# Binder Variants Against a GFA Family Protein

## The starting design and how it sits

The target is a GFA family protein from Hyphomicrobiales; the sequence used may be one domain of it. The family takes its name from a glutathione-dependent formaldehyde-activating enzyme.

Target sequence: MSEVKTEPVAASLVDSIVADEAPAGAIKFYETADHKPAGFHFQCPCGCRQVGGVKVAGPGAWTWNGSRDKPTVRASVLLHNHDMSPHWHGYLTDGVWESC

The binder is a 68-residue minibinder.

Starting binder sequence: GIIVLEETDDYIIYVYPDEIPVPDYKAVKEKELTGPVSIGEDDNYYYFLMFYLKDNKSYPIYIAKKKN

In silico complex, binder last:
């Protein structure tokens, strides 16, 4: 279960993060009850189809540039396998996932 | 504050009830949970964020994993 590295992958907006057609690096934003952006789910950029999530508001939030189609979040994103081992680590910058 | 959903010797699973309605954690299936994403650490814990995804709704769930 070693951490994987990827070439840059464009994030794409999808209607469902779990749908078969959702590509690697896909993102789906979700909102608070008052219809403000709360974060997004993403499919791992490596193509393994694991899904992670990022918050842009509230406890544990990343900073976010406010863009839905070319999002930048900071700091890095470290997705783990369900056994808590590291899986993919990198940055989302201007709509591109890049391994660090 | 928080609501603790589960606590063992190794970890605490919890939610913030004012973010969304508290899920029925006993009904949660692993396949309905996203993978943990790191959100920080302190001297005693590593912290992770998961989401319970059910019926087009998303519920943040937090893990504090004990550091020893």
């Amino acid at each position: 279960m070693s951490e994987v590295k990827t070439e840059p992958v464009a994030a794409s907006l999808v209607d469902s993060i779990v749908a078969d057609e959702a590509p690697a690096g896909a993102i789906k934003f979700y909102e608070t009850a008052d219809h403000k952006p709360a974060g997004f789910h993403f499919q791992c950029p490596c193509g393994c189809r694991q899904v992670g999530g990022v918050k842009v508001a509230g406890p544990g939030a990343w900073t976010w540039n406010g863009s839905r189609d070319k999002p930048t979040v900071r700091a890095s994103v470290l997705l783990h396998n369900h056994d808590m081992s590291p899986h993919w680590h990198g940055y989302l910058t201007d709509g591109v996932w890049e391994s660090c | 504050g928080i609501i603790v959903l589960e606590e063992t010797d190794d970890y605490i699973i919890y939610v913030y009830p004012d973010e969304i309605p508290v899920p029925d954690y006993k009904a949660v299936k692993e396949k309905e949970l996203t993978g943990p994403v790191s959100i920080g650490e302190d001297d005693n814990y590593y912290y992770f964020l998961m989401f319970y995804l059910k019926d087009n709704k998303s519920y943040p769930i937090y893990i504090a994993k004990k550091k020893n």

Every structure here is a model, and every binding effect is a prediction made by scoring those modelled interfaces; nothing was measured.

In the starting model, the binder's strand 3 and the loop before it form the center of the interface. Backbone hydrogen bonds link binder residues Gly35, Pro36 and Ser38 to the target's Val51, His80 and Leu78. Val37 sits among the target's Phe42, Gly52, Trp62 and Leu79, and Ile39 rests on Gly60 and Trp62. On strand 4, Phe48 covers the target's His80 and Met84, Leu49 lies against Lys55, and Phe51 reaches Tyr30, His41, Gly53 and Lys55. At the edge, binder residues Tyr16, Glu19 and Tyr62 gather around the target's Lys55 and Pro59.

Each variant below is compared with the template, meaning the best design so far.

## Ser58Ala

Ser58, on strand 5 of the binder, lies against the target's Tyr30 and hydrogen-bonds to His41. The mutation removes its hydroxyl.

Ser58Ala binding outlook: likely neutral, with the template kept. Ala58 has only a marginal contact with the target's His41, and the binder's Leu53 loses its own contact there. The serine's hydrogen bond probably contributes little.

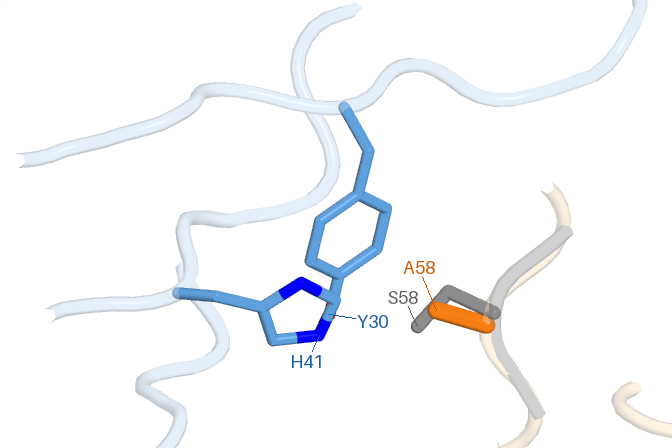
Close-up of Ser58Ala, with the old side chain in gray, the new one in orange and the target's Tyr30 and His41 in blue. In every panel, a dashed line is a polar contact in that particular model; the description keeps to bonds found in a majority of the models.

## Tyr16Asp

Tyr16 is a binder loop residue whose ring rests on the target's Pro59. The mutation replaces it with a small, charged side chain.

With Tyr16Asp, the overall complex is predicted to be about as tightly bound, so the template does not change. Asp16 makes no lasting contact. Nearby, the binder's Phe51 and Tyr62 no longer lie against the target's Lys55, and Tyr62 exchanges its hydrogen bond to the Pro59 backbone for one to Lys55. The tyrosine's contact with Pro59 seems dispensable.

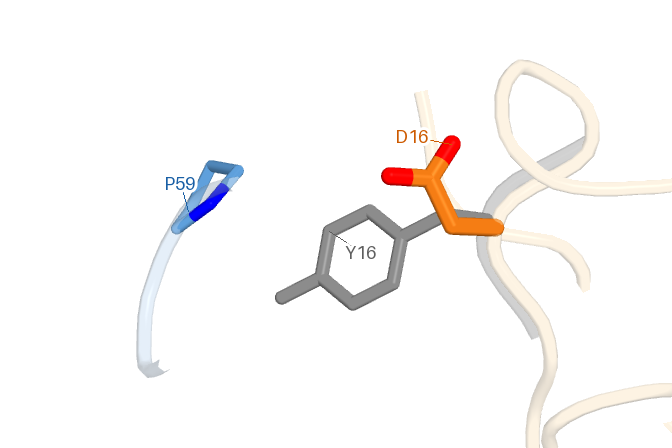
Close-up of Tyr16Asp beside the target's Pro59.

## Thr34Asn + Pro36Ser + Ser58Leu

Thr34 and Pro36 flank Gly35 in the loop before strand 3. Thr34 touches the target's Val51 and Gly52; Pro36 covers His80 and Met84 and shares a backbone hydrogen bond with His80. Ser58 has the contacts described above.

Together, Thr34Asn + Pro36Ser + Ser58Leu in the binder are predicted to weaken binding to the target greatly, and none is carried forward. Asn34 only grazes the target's Val51 and His82. Ser36 keeps the backbone bond but not the side-chain contacts, while Leu58 lies against His41. Gly35 also loses its backbone bond to Val51. Serine's small, polar side chain probably covers His80 and Met84 poorly, but the three effects cannot be separated.

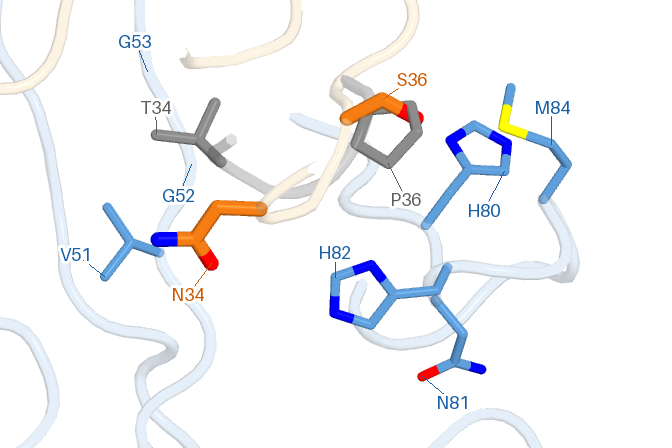
Close-up of Thr34Asn and Pro36Ser, with the target's Val51, Gly52, Gly53, His80, Asn81, His82 and Met84.

## Val37Trp

Val37, on strand 3 of the binder, is surrounded by the target's Phe42, Gly52, Trp62 and Leu79. The mutation puts a much larger aromatic side chain there.

Val37Trp binding outlook: likely negative, and strongly so; valine stays in the template. The model does not place Trp37 reliably, so its contacts cannot be read. The likeliest reason is size: a site that holds valine may have no room for tryptophan.

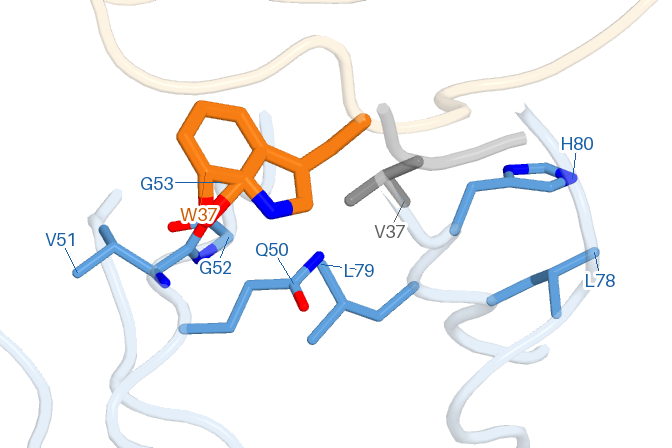
Close-up of Val37Trp, with the target's Gln50, Val51, Gly52, Gly53, Leu78, Leu79 and His80.

## Pro36Trp + Ile39Val + Phe51Met

Three binder positions change here. Pro36 covers the target's His80 and Met84, Ile39 lies on Gly60 and Trp62, and Phe51 spans Tyr30, His41, Gly53 and Lys55.

With Pro36Trp + Ile39Val + Phe51Met, the overall complex is predicted to be far more loosely bound, and the template stands. Trp36 gains a second backbone hydrogen bond to the target's His80 and still touches Met84, but no longer covers His80. Val39 keeps Trp62 and loses Gly60. Met51 keeps His41 and Gly53 but loses Tyr30 and Lys55. Replacing the aromatic ring at position 51 may be part of the cost, though no single mutation can be blamed.

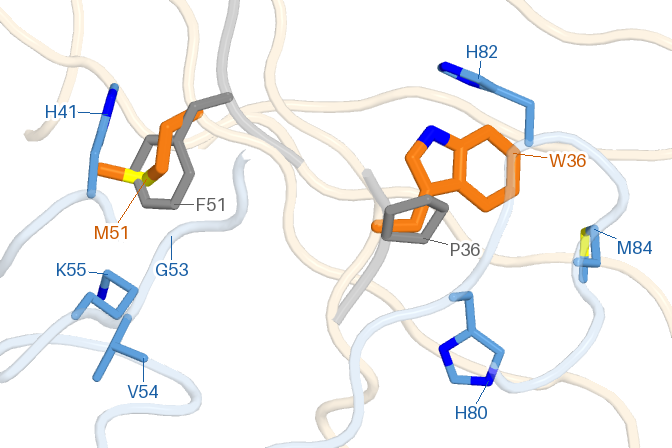
Close-up of Pro36Trp and Phe51Met, with the target's His41, Gly53, Val54, Lys55, His80, His82 and Met84.

## Leu49Tyr

Leu49, on strand 4 of the binder, lies against the target's Lys55. The mutation brings in a larger, aromatic side chain with a hydroxyl.

Leu49Tyr in the binder is predicted to weaken binding to the target severely, so leucine is retained. Yet Tyr49 touches more of the target than leucine did: Gly53, Val54, Lys55 and Trp62, with a hydrogen bond to the Lys55 backbone. In exchange, the binder's Phe51 and Tyr62 lose their contacts with Lys55, and Tyr62 loses its hydrogen bond to Pro59. The bulkier ring probably disturbs these neighbors.

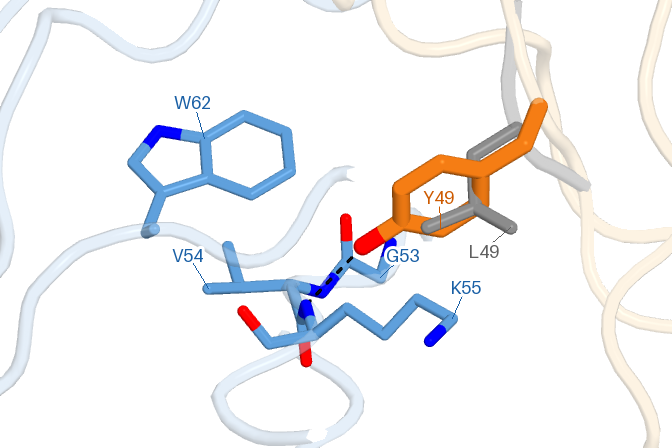
Close-up of Leu49Tyr, with the target's Gly53, Val54, Lys55 and Trp62.

## Glu19Arg + Phe48Asp + Leu49Phe

In the template, the binder's Glu19 forms a salt bridge with the target's Lys55 and touches Pro59. Phe48 covers His80 and Met84, and Leu49 lies against Lys55.

Glu19Arg + Phe48Asp + Leu49Phe binding outlook: likely negative, by a wide margin, with nothing carried forward. Arg19 finds no stable partner. Asp48 hydrogen-bonds to the target's His80 and still touches Met84, while Phe49 spreads over Gly53, Val54, Lys55 and Trp62. The binder's Tyr16, Ser38 and Tyr62 each lose a contact. Arginine carries the same charge as Lys55, a plausible contributor, but the variant does not isolate it.

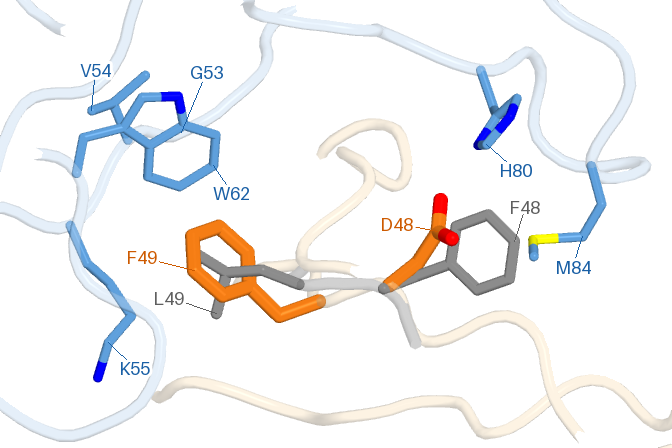
Close-up of Phe48Asp and Leu49Phe, with the target's Gly53, Val54, Lys55, Trp62, His80 and Met84.

## Leu33Phe

Leu33 is a binder loop residue at the margin of the interface, with only a passing contact to the target's His82. The mutation enlarges it and makes it aromatic.

With Leu33Phe, the overall complex is predicted to be about as tightly bound, and the template keeps its leucine. Phe33 has the same slight contact with His82, so the added ring seems to find little to hold.

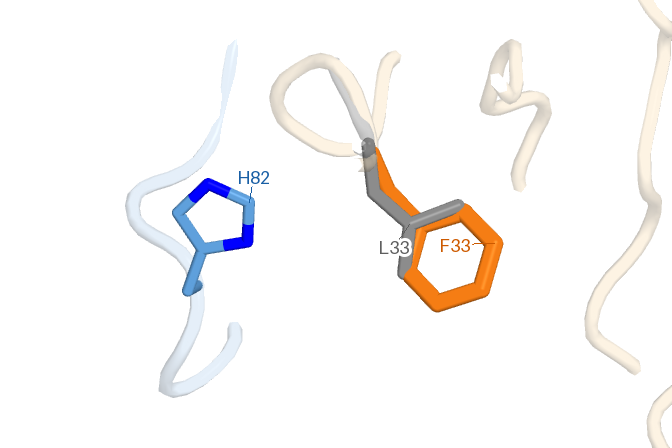
Close-up of Leu33Phe beside the target's His82.

## Glu19Tyr

This variant changes Glu19 alone, replacing the acid that bridges to the target's Lys55 and touches Pro59 with an uncharged aromatic residue.

Glu19Tyr in the binder is predicted to strengthen binding to the target, and Tyr19 enters the template. The contacts do not explain the gain: the salt bridge is gone, and Tyr19 makes no lasting contact in its place.

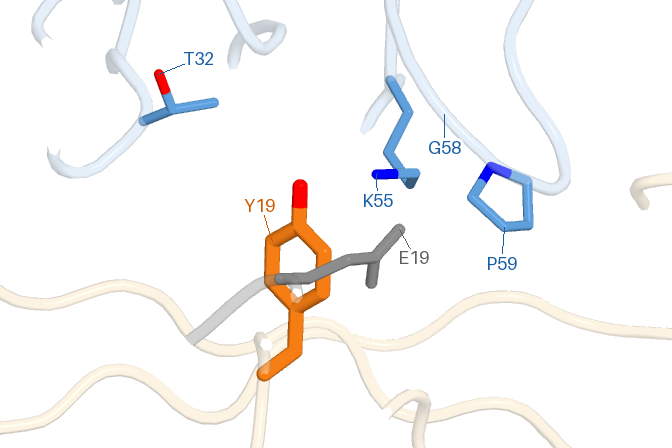
Close-up of Glu19Tyr, with the target's Thr32, Lys55, Gly58 and Pro59.

## Gly35Asn + Pro36Asp + Tyr62Ile

Gly35 offers the target only a backbone hydrogen bond, to Val51. Pro36 keeps its backbone bond to His80 and its cover over His80 and Met84. Tyr62, on strand 5 of the binder, lies against the target's Lys55 and Pro59 and hydrogen-bonds to the Pro59 backbone.

Gly35Asn + Pro36Asp + Tyr62Ile binding outlook: likely negative, again strongly, so the template with Tyr19 remains. The whole pose shifts. Asn35 keeps the backbone bond and adds hydrogen bonds to the target's Gln50 and the His80 backbone, plus contact with His82. Asp36 loses its cover over His80, and Ile62 makes no stable contact. Isoleucine cannot replace tyrosine's hydrogen bond, which may matter here, but the mutations are not separated.

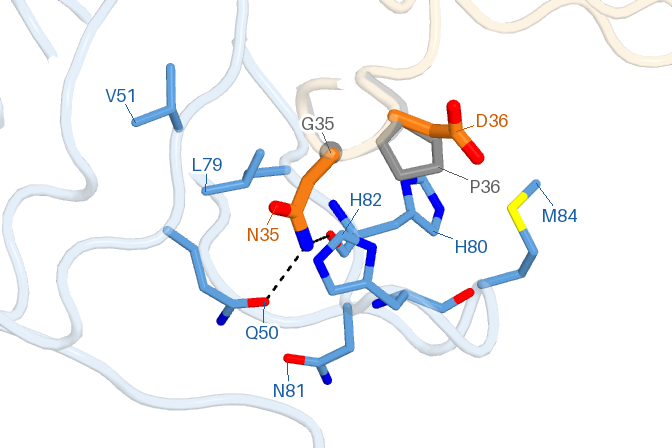
Close-up of Gly35Asn and Pro36Asp, with the target's Gln50, Val51, Leu79, His80, Asn81, His82 and Met84.

## Ile20Glu

Ile20 follows Tyr19 in the binder's loop and has no lasting contact with the target. The mutation exchanges a greasy side chain for an acidic one.

With Ile20Glu, the overall complex is predicted to be more tightly bound, and the template now carries both Tyr19 and Glu20. Glu20 forms a salt bridge with the target's Lys55, and Tyr19 now touches Gly58, although the binder's Glu30 loses its contact with His82. The new pairing of opposite charges is the likely reason.

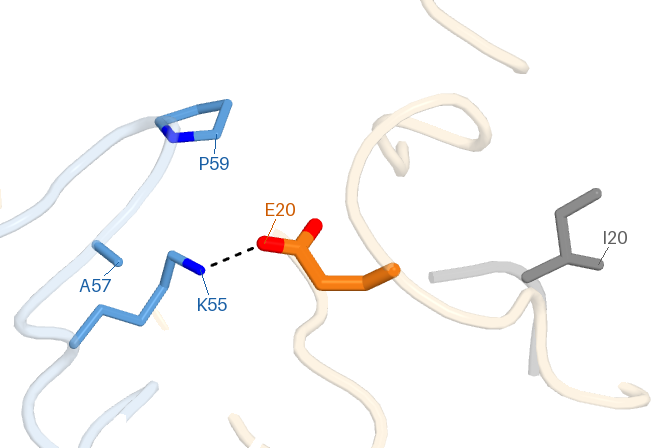
Close-up of Ile20Glu, the old binder laid onto the new pose, with the target's Lys55, Ala57 and Pro59.

## Tyr19Glu + Pro21Gln + Gly35Asn

Tyr19 now lies against the target's Gly58 and Pro59. Pro21 touches nothing on the target, and Gly35 contributes its backbone bond to Val51. The first mutation restores the original residue at position 19, this time beside Glu20.

Together, Tyr19Glu + Pro21Gln + Gly35Asn in the binder are predicted to strengthen binding to the target, and all three join the template. Glu19 takes over the salt bridge with the target's Lys55, and Glu20 releases it. Gln21 remains without a stable contact. Asn35 hydrogen-bonds to the target's Gln50, His82 and the His80 backbone, touches Leu79, and keeps the backbone bond to Val51. Asparagine's polar side chain suits these partners and probably helps, though its share is not isolated.

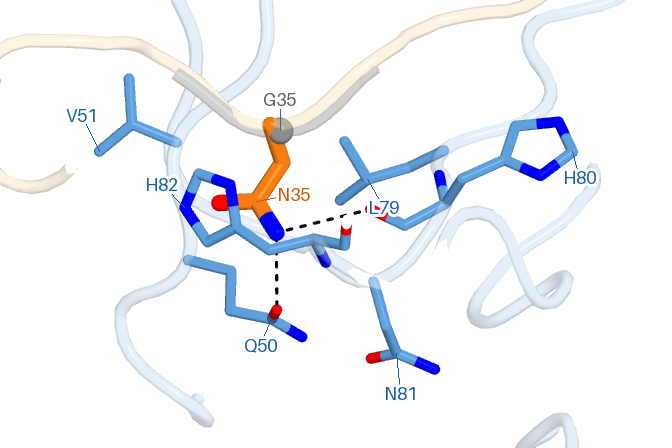
Close-up of Gly35Asn, with the target's Gln50, Val51, Leu79, His80, Asn81 and His82.

## Glu19Leu

Glu19 again holds the salt bridge with the target's Lys55. This mutation removes its charge and leaves a greasy side chain.

Glu19Leu binding outlook: likely negative, and the template keeps Glu19. Leu19 settles on the target's Pro59, while Glu20 picks up the bridge to Lys55. The binder's Glu30 loses His82, and Thr34 loses Gly52. Having one fewer acid near Lys55 may explain the drop, even with the bridge replaced.

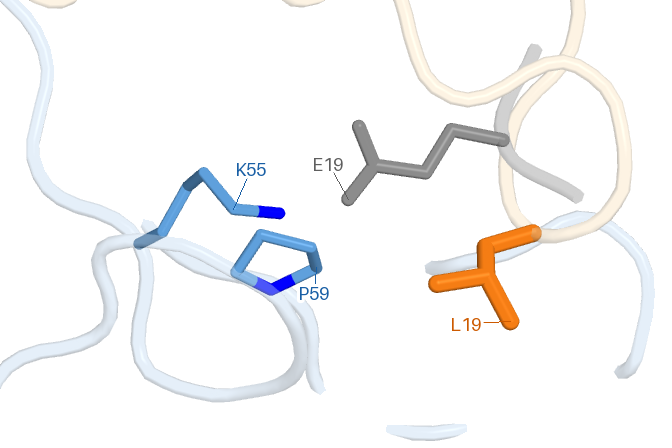
Close-up of Glu19Leu, with the target's Lys55 and Pro59.

## Glu30Gln

Glu30 is a binder loop residue resting on the target's His82. The mutation removes its charge and nearly preserves its size.

With Glu30Gln, the overall complex is predicted to be about as tightly bound, and glutamate stays in the template. Gln30 makes the same contact with His82, so the charge appears to matter little.

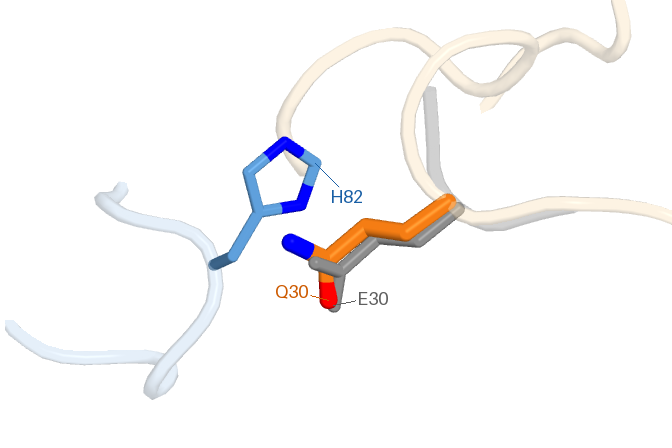
Close-up of Glu30Gln beside the target's His82.

## Tyr16Phe

Tyr16 still rests on the target's Pro59. This mutation removes only the hydroxyl and keeps the ring.

Tyr16Phe in the binder is predicted to leave binding to the target much as it is, and the template is unchanged. Phe16 holds the same contact with Pro59, so the hydroxyl is probably not needed.

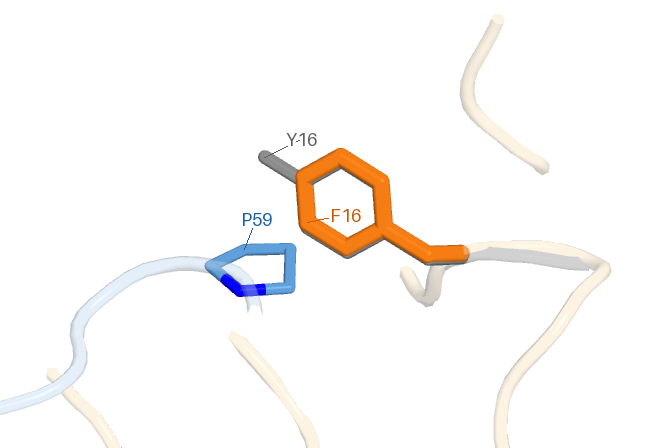
Close-up of Tyr16Phe beside the target's Pro59.

## Glu19Lys

The mutation reverses the charge of Glu19, the residue bridged to the target's Lys55.

Glu19Lys binding outlook: likely negative, so Glu19 stays. Lys19 makes no stable contact, and the binder's Glu30 loses His82. Two positive charges close together would be expected to repel.

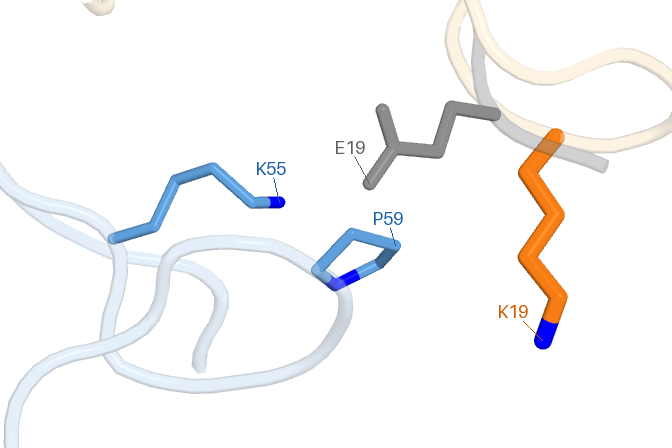
Close-up of Glu19Lys, with the target's Lys55 and Pro59.

## Val37Phe + Leu49Tyr + Phe51Lys

All three positions lie in the binder's central strands. Val37 sits among the target's Phe42, Gly52, Trp62 and Leu79, Leu49 lies against Lys55, and Phe51 spans Tyr30, His41, Gly53 and Lys55.

With Val37Phe + Leu49Tyr + Phe51Lys, the overall complex is predicted to be far more loosely bound, and the template is kept. None of the three new side chains is placed reliably, so there are no contacts to interpret. Extra bulk at position 37 may contribute, but the combination hides each mutation's share.

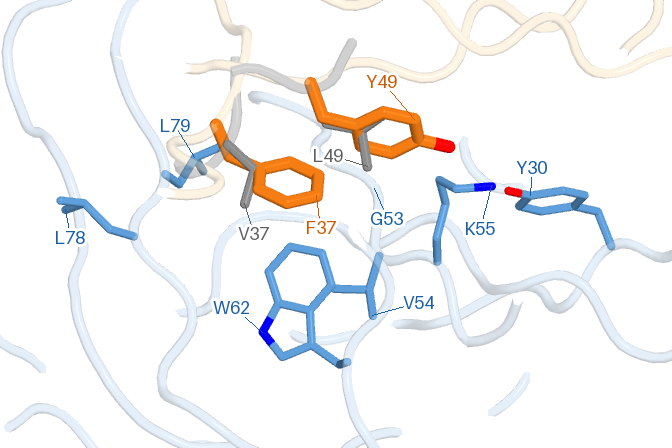
Close-up of Val37Phe and Leu49Tyr, the variant laid onto the earlier design's pose, with the target's Tyr30, Gly53, Val54, Lys55, Trp62, Leu78 and Leu79.

## The final design

The best design overall is the template from Tyr19Glu + Pro21Gln + Gly35Asn. It differs from the start by Ile20Glu, Pro21Gln and Gly35Asn, with position 19 back to glutamate. It is predicted to bind far better than the starting design, and its interface is modelled with confidence.

Final binder sequence: GIIVLEETDDYIIYVYPDEEQVPDYKAVKEKELTNPVSIGEDDNYYYFLMFYLKDNKSYPIYIAKKKN

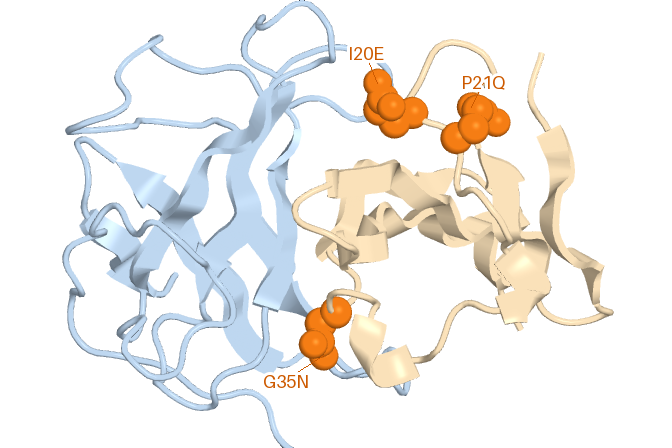
The whole final complex, with the target in pale blue, the binder in pale orange and the side chains that differ from the start as orange spheres.

## What this target wants from a binder

The predictions favor a compact, greasy center. Position 37 wants a small side chain such as valine: tryptophan alone is predicted to be very costly, and phenylalanine appears only in a poor combination. Position 49 favors leucine. Tyrosine there gains contacts yet scores as a large loss, a reminder that more contacts need not mean better predicted binding.

Phe48, Phe51, Pro36, Ile39 and Tyr62 are best left alone. Their replacements occur only in poor combinations, so the case for each is suggestive rather than proven.

Near the target's Lys55, the predictions favor acid. Glutamate at position 20 helps when introduced alone. With Glu20 present, glutamate at 19 is preferred to leucine or lysine. Context matters, however, since tyrosine at 19 is predicted to improve on glutamate in the original design. Positive charge is best avoided here.

At position 35, asparagine can meet the target's Gln50, His80 and His82 while keeping the backbone bond to Val51. It appears in one favorable and one unfavorable combination, so it is promising but unisolated. The value of Gln21, which touches nothing, is unresolved.

Positions 16, 30 and 33 tolerate the changes tried, as does 58 when serine becomes alanine. These sites offer freedom, but little evidence of gain.